# Mutating a nanobody against a Pseudomonas acyl carrier protein

The target was an acyl carrier protein from an unclassified Pseudomonas.

Target sequence: METKRDKTQLTKAIIDLFVSTIGFIPRDAVTLKTNFIRDFAIIDDDLTCFMMQVKWQYQLKPEAGDWERIETIEEVVDLILAKPDL

Starting nanobody, numbered sequentially along the chain: QVQLVESGGGSVQAGGSLRLSCVASGDTFGIRMLGWFRQAPGKEREGVAALFKKNGNTYYADSVKGRFTVSLDNAKNTVYLQMNSLKPEDTALYYCAAEGKRPGSSSWYDVFAYWGQGTQVTVSA

Predicted starting complex, target first:
Amino acid sequence: METKRDKTQLTKAIIDLFVSTIGFIPRDAVTLKTNFIRDFAIIDDDLTCFMMQVKWQYQLKPEAGDWERIETIEEVVDLILAKPDL
Amino acid sequence: QVQLVESGGGSVQAGGSLRLSCVASGDTFGIRMLGWFRQAPGKEREGVAALFKKNGNTYYADSVKGRFTVSLDNAKNTVYLQMNSLKPEDTALYYCAAEGKRPGSSSWYDVFAYWGQGTQVTVSA
């Protein structure tokens, strides 16, 4: 039997965490396609802290290269969904 | 740049409590996350708890959730780990860590660049 993780519910949680971490971005401005760098020029400690909170919340152990390629909300969500057997 | 000094370790019997302290000094203005890690003999170092200063979010390993509480005294730059209902499995060297100010070229998952020397916690059955 498949363990269910609702992509829609996960997306909502990730956007909520992103907005609460950054603090100046309206939630309505954030979608799956939001690019941290190109849309909001977020390239400093705030983005690092967001990604670390994702890591802690979802118990991720990503390979070194996995984080380097992540620039969008959707890519964060997809990383979590790729985690085996939740 | 950032120095971390832990204190409060010791020996207790199972069911007991300890409170660890970690004083951060130096160039601490840009620190956004502080955390506690531990390493038991023969095991890999593991994250125990973390705190994000901006919004107060806290995170815990499943093995300590409900028993340990991380908190921050921002005025003293001191992070605490209150450890209640201690078990022999909690025996480890406990480290305080703070995130680095300069992201590396590649590693967001390895954000903790500053580490203390560790304080030993030993829990007897």

The structures and binding outcomes here were all computed, with no affinity measurements behind them.

## 1. Tyr109Phe

The nanobody's CDR3 residue Tyr109 lay against target Pro62, Ala64 and Trp67. Changing it to phenylalanine left predicted affinity about the same, and the starting design remained the template. Phe109 touched only Pro62, suggesting that the hydroxyl and the other contacts contributed little.

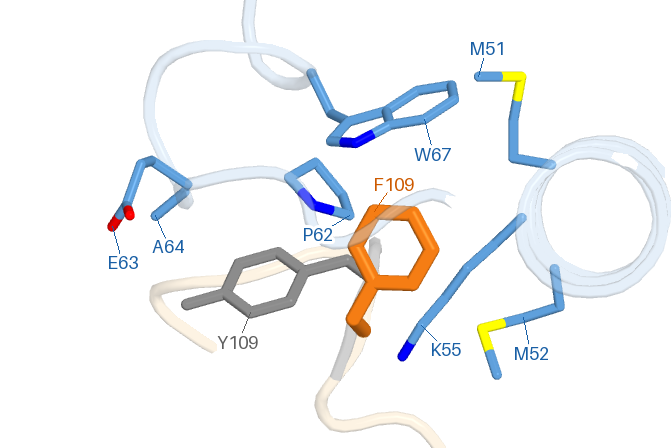
Tyr109Phe, with the old side chain gray, the new one orange, and target residues including Pro62, Ala64 and Trp67 blue. Throughout, dashed lines are the polar contacts of just the one model drawn; the text counts only contacts that most of the models share.

## 2. Arg32Tyr, Phe52Leu and Ser105Phe

In CDR1, Arg32 touched target Asp45 and Cys49 and formed a salt bridge with Asp46. In CDR2, Phe52 met target Thr21, Cys49 and Gln53, while CDR3's Ser105 grazed target Glu68. The triple mutant was a better predicted binder and became the template.

The pose shifted. Tyr32 hydrogen-bonded to target Asp45 and lay against Thr48, Cys49 and Met52, Leu52 retained target Cys49 and Gln53, and Phe105 found no lasting partner. The binder's Lys54 now paired with target Asp46, and its Glu99 traded an unfavorable approach to target Asp45 for a hydrogen bond to Trp56. Improved packing and less repulsion may both have helped, but this mutant alone could not apportion credit.

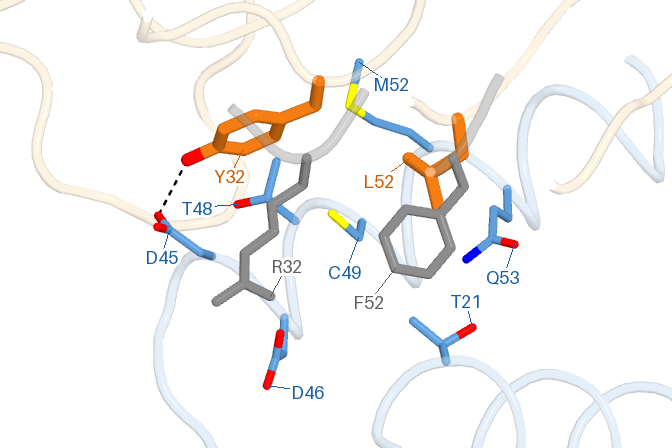
Arg32Tyr and Phe52Leu beside target Asp45, Asp46, Cys49, Met52 and Gln53.

## 3. Tyr32Arg

Arginine was restored in place of Tyr32, which touched target Asp45, Thr48, Cys49 and Met52. By the model, this mutant was far less likely to bind, and it could not be placed reliably. Tyrosine evidently mattered in this template, perhaps because its ring covered the helix surface better than a flexible, charged chain.

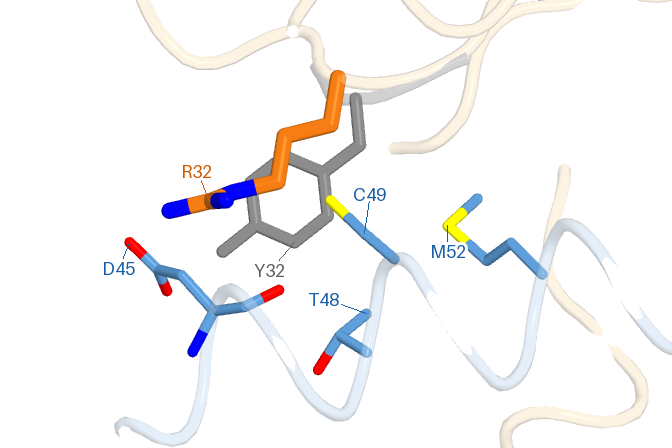
Tyr32Arg laid onto the template's pose, with target Asp45, Thr48, Cys49 and Met52.

## 4. Glu99Asp

Glu99 in CDR3, hydrogen-bonded to target Trp56, was shortened to aspartate. Predicted affinity decreased. Asp99 kept that bond, touched target Met52 and formed a salt bridge with Lys55, but binder Lys54, Trp108 and Val111 lost contacts with target Thr21, Asp44 and Met51, respectively. Those scattered losses probably outweighed the local gain.

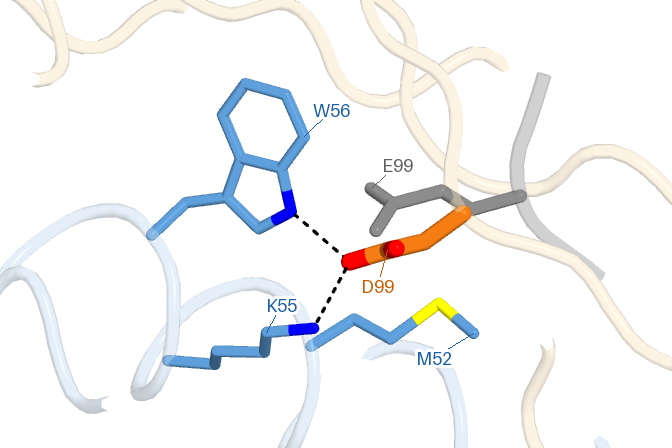
Glu99Asp near target Met52, Lys55 and Trp56.

## 5. Ala50Met, Glu99Leu and Trp108Met

Binder Ala50 and Glu99 both contacted target Trp56. Trp108, in CDR3, nestled among target Phe36, Ile37, Asp44, Leu47, Met51 and Trp67, with its backbone hydrogen-bonded to Thr48. Replacing all three was predicted to diminish binding greatly, and no dependable pose emerged. Removing the indole from its largely hydrophobic site was a plausible cause, although the other mutations could also have been responsible.

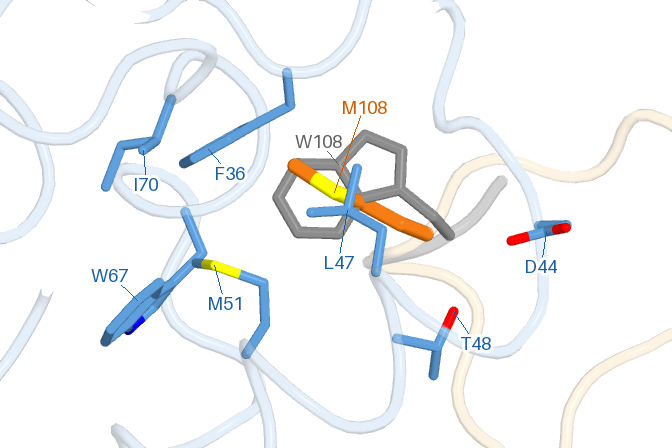
Trp108Met among target residues including Phe36, Leu47, Met51 and Trp67.

## 6. Tyr32Ser

Serine replaced the Tyr32 ring that spanned target Asp45, Thr48, Cys49 and Met52. The result was a much poorer predicted binder, with an uncertain orientation. A hydroxyl on so short a side chain apparently could not stand in for the ring's packing.

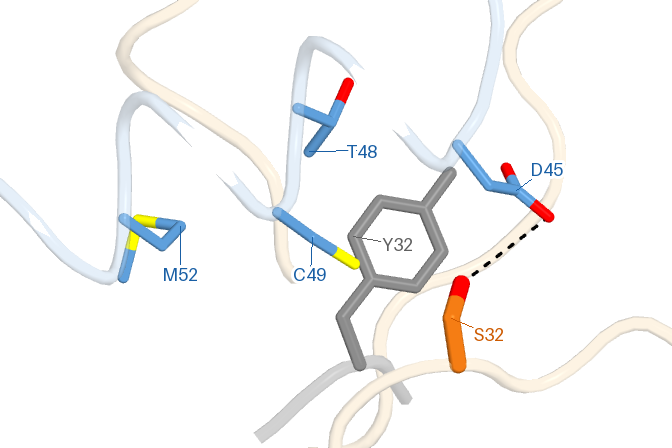
Tyr32Ser facing target Asp45, Thr48, Cys49 and Met52.

## 7. Asn55Ile

Asn55 in CDR2, which only brushed target Gln53, became isoleucine. Predicted affinity fell sharply, and the model settled on no convincing complex. The faint original contact did not explain this, though a wholly nonpolar side chain may have been a poor neighbor for the glutamine's amide.

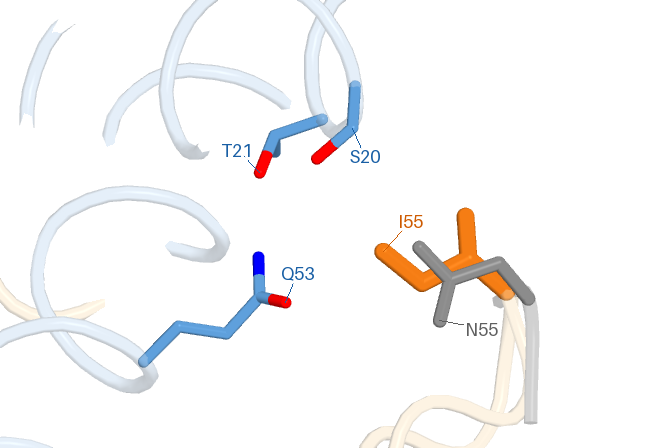
Asn55Ile superimposed on the template's pose, near target Ser20, Thr21 and Gln53.

## 8. Gly100Ser

CDR3's Gly100, in marginal contact with target Met52, was changed to serine. The mutant was about as likely to bind, by the model, so glycine stayed. Ser100 made no persistent target contact and presumably had little to add.

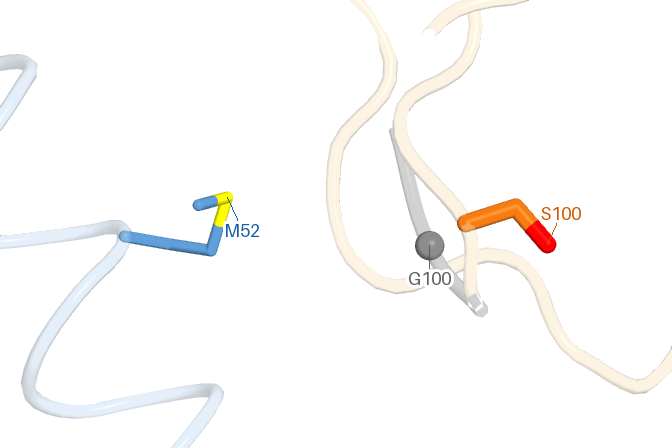
Gly100Ser beside target Met52.

## 9. Leu52Gln

Binder Leu52, resting on target Cys49 and Gln53, was exchanged for glutamine. This was expected to be a far weaker binder. No trustworthy pose was available to inspect, but burying a polar amide where a hydrocarbon had packed was probably costly.

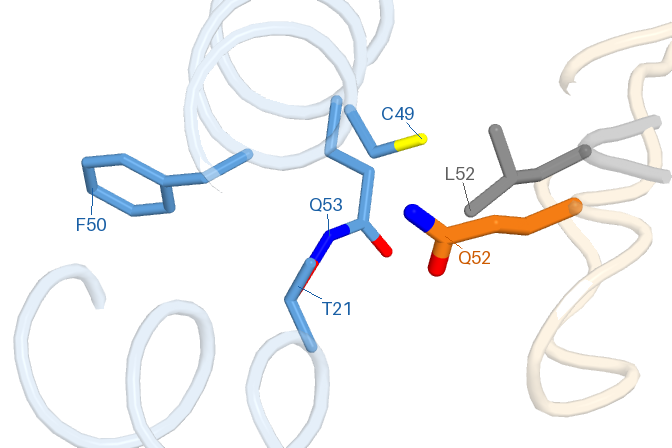
Leu52Gln with target Thr21, Cys49, Phe50 and Gln53.

## 10. Leu52Phe

The same leucine, against target Cys49 and Gln53, reverted to the original phenylalanine. Predicted affinity increased, and this mutant became the template.

Phe52 kept both contacts and extended to target Met52 and Trp56, suggesting that the ring filled the site more completely. Binder Asn55 and Asp62 gained hydrogen bonds to target Gln53 and Gln59, respectively, while Tyr32 let go of target Asp45 and Cys49. The earlier triple mutant had therefore probably improved despite its leucine.

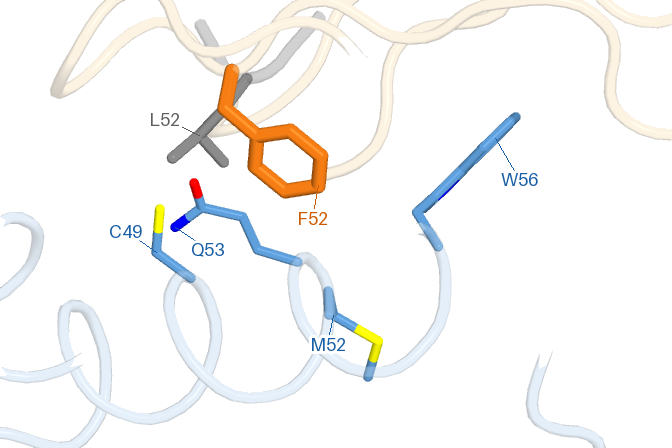
Leu52Phe against target Cys49, Met52, Gln53 and Trp56.

## 11. Asn55Ser

Asn55, now hydrogen-bonded to target Gln53, was trimmed to serine. That gave a poorer predicted binder. Ser55 preserved the bond, while binder Lys54 lost its packing against target Thr21 and Trp108 gained packing against target Thr48. These small exchanges did not clearly account for the decline.

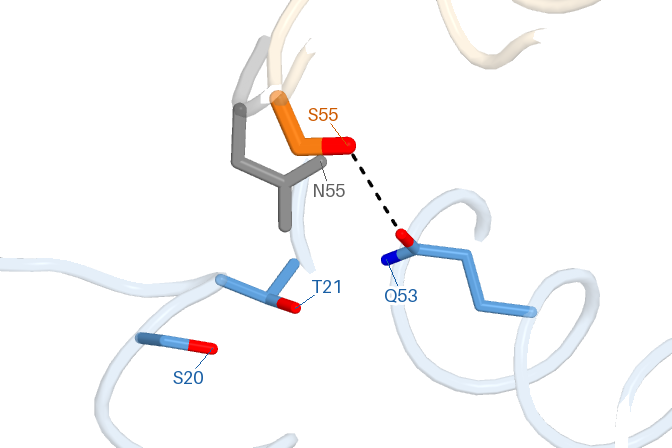
Asn55Ser near target Ser20, Thr21 and Gln53.

## 12. Asn55Thr

Threonine next replaced Asn55 opposite target Gln53. The mutation was predicted to boost binding and was carried into the template. Thr55 held the hydrogen bond and also packed against target Thr21. Binder Lys54 switched from packing against that residue to bonding with its backbone, and Trp108 added packing against target Thr48. Threonine's methyl group, absent from serine, probably supplied useful contact while the hydroxyl satisfied the glutamine.

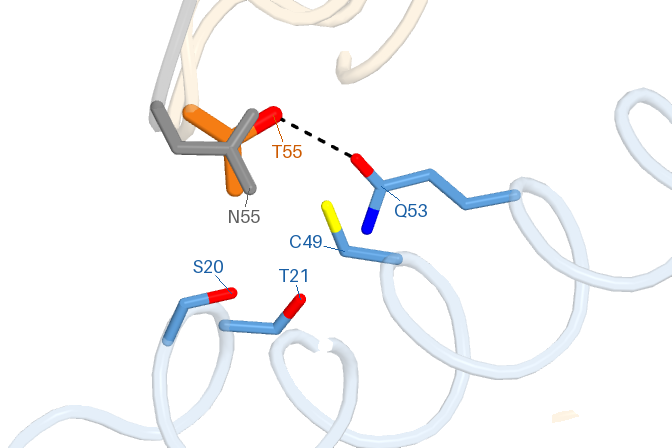
Asn55Thr with target Ser20, Thr21, Cys49 and Gln53.

## 13. Tyr32Leu

Tyr32, by now resting on target Thr48 and Met52, was mutated to leucine. Predicted affinity was essentially unchanged, and the template kept tyrosine. Leu32 touched target Thr48 and Cys49, although binder Val111 lost target Met52. Taken with the arginine and serine mutants, this suggested that nonpolar bulk mattered more here than aromaticity or a hydroxyl.

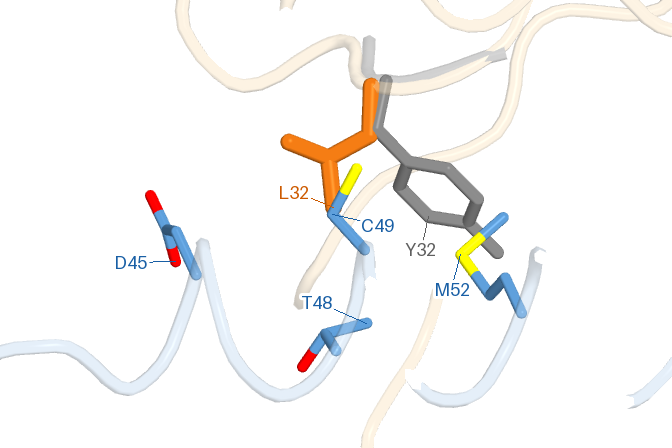
Tyr32Leu alongside target Asp45, Thr48, Cys49 and Met52.

## 14. Tyr109Thr

Threonine replaced Tyr109, which in this pose leaned on target Glu68. The model rated the mutant less likely to bind. Thr109 still touched Glu68, but neighboring binder Trp108 lost its packing against target Thr48. Since phenylalanine had been tolerated earlier, a ring here may have helped support the loop.

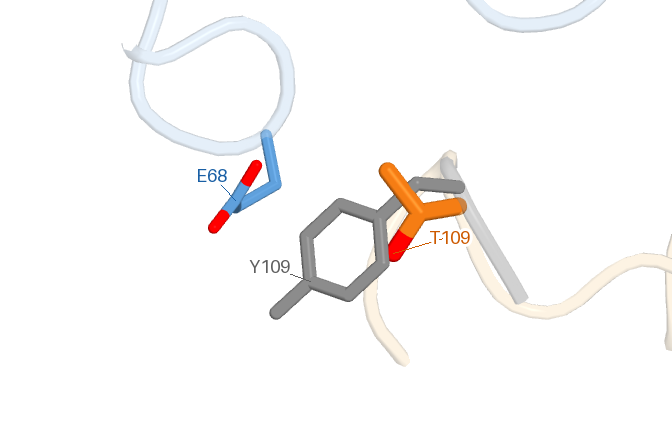
Tyr109Thr next to target Glu68.

## 15. Phe52Ala

Phe52, lying over target Met52, Gln53 and Trp56, was cut back to alanine. The mutant was expected to be a weaker binder. Ala52 reached only Gln53, and binder Asp62 and Lys101 also lost contacts. Binder Tyr32 and Met33 picked up target Asp45 and Met52, respectively, but apparently could not make up for the missing ring.

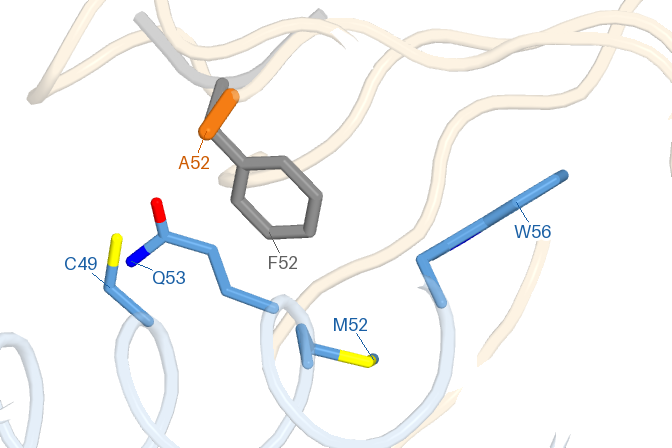
Phe52Ala opposite target Cys49, Met52, Gln53 and Trp56.

## 16. Tyr32Gln, Thr55Gln and Ser107Gly

Before these mutations, Tyr32 touched target Thr48 and Met52, Thr55 bridged target Thr21 and Gln53, and Ser107 skimmed target Asp44. Together the changes decreased predicted affinity steeply.

The nanobody shifted, leaving Gln32 and Gly107 without stable contacts, while Gln55 hydrogen-bonded to target Thr21 and the Ser20 backbone. Binder Arg102 gained a salt bridge to target Asp45, but Trp108 lost its backbone bond to target Thr48. Lost packing at position 32 fitted the earlier pattern, although no single mutation could be blamed.

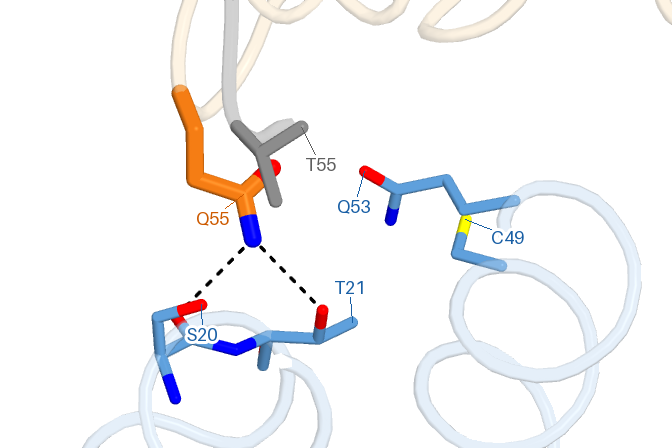
Thr55Gln near target Ser20, Thr21, Cys49 and Gln53.

## 17. Thr55Tyr

Thr55, which touched target Thr21 and bonded to Gln53, was enlarged to tyrosine. This made a far poorer predicted binder. Tyr55 lay against target Thr21 and Ile22 but gave up the Gln53 bond. Binder Lys54 and Asp62 lost their hydrogen bonds too, although Glu99 gained a salt bridge to target Lys55. The ring was probably too large to preserve the polar contacts around CDR2.

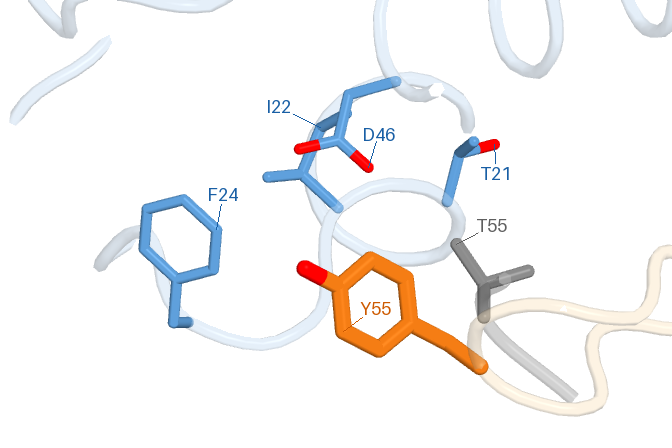
Thr55Tyr with the template laid onto the new pose, beside target Thr21, Ile22, Phe24 and Asp46.

## The final design and what the target favored

The best design was mutant 12, a far better predicted binder than the start, with a confidently modelled interface. It carried Arg32Tyr, Asn55Thr and Ser105Phe, the last of which was never tested alone.

Final sequence: QVQLVESGGGSVQAGGSLRLSCVASGDTFGIYMLGWFRQAPGKEREGVAALFKKTGNTYYADSVKGRFTVSLDNAKNTVYLQMNSLKPEDTALYYCAAEGKRPGFSSWYDVFAYWGQGTQVTVSA

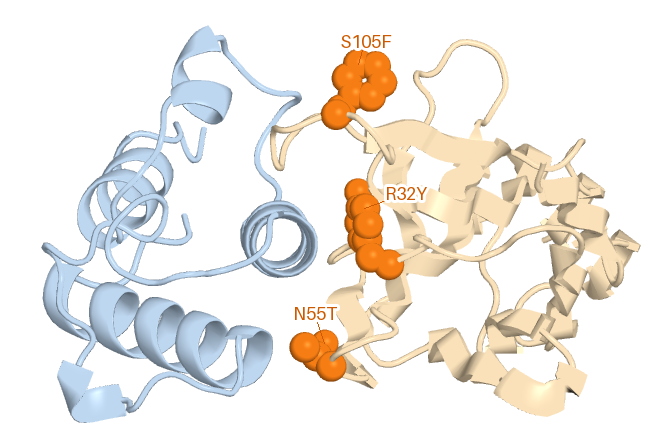
The final complex, with the target pale blue, the nanobody pale orange and side chains differing from the start as orange spheres.

The predictions favored covering the target helix around Thr48, Met52 and Trp56 with sizable, largely nonpolar side chains: tyrosine or leucine at binder position 32, and phenylalanine at 52. At binder position 55 they preferred threonine, which touched target Thr21 and joined binder Asn57 and Tyr59 in bonding to target Gln53. Nearby, binder Lys54 paired with target Asp46. In CDR3, Trp108 appeared to anchor against target Leu47, Met51 and Trp67, though it was never mutated alone, and the model preferred a ring at binder position 109 and glutamate over aspartate at 99.

The changes to avoid, by these predictions, were small or strongly polar residues at binder positions 32 and 52, and serine, isoleucine or tyrosine at 55. A new salt bridge did not rescue mutants that gave up established packing and hydrogen bonds elsewhere.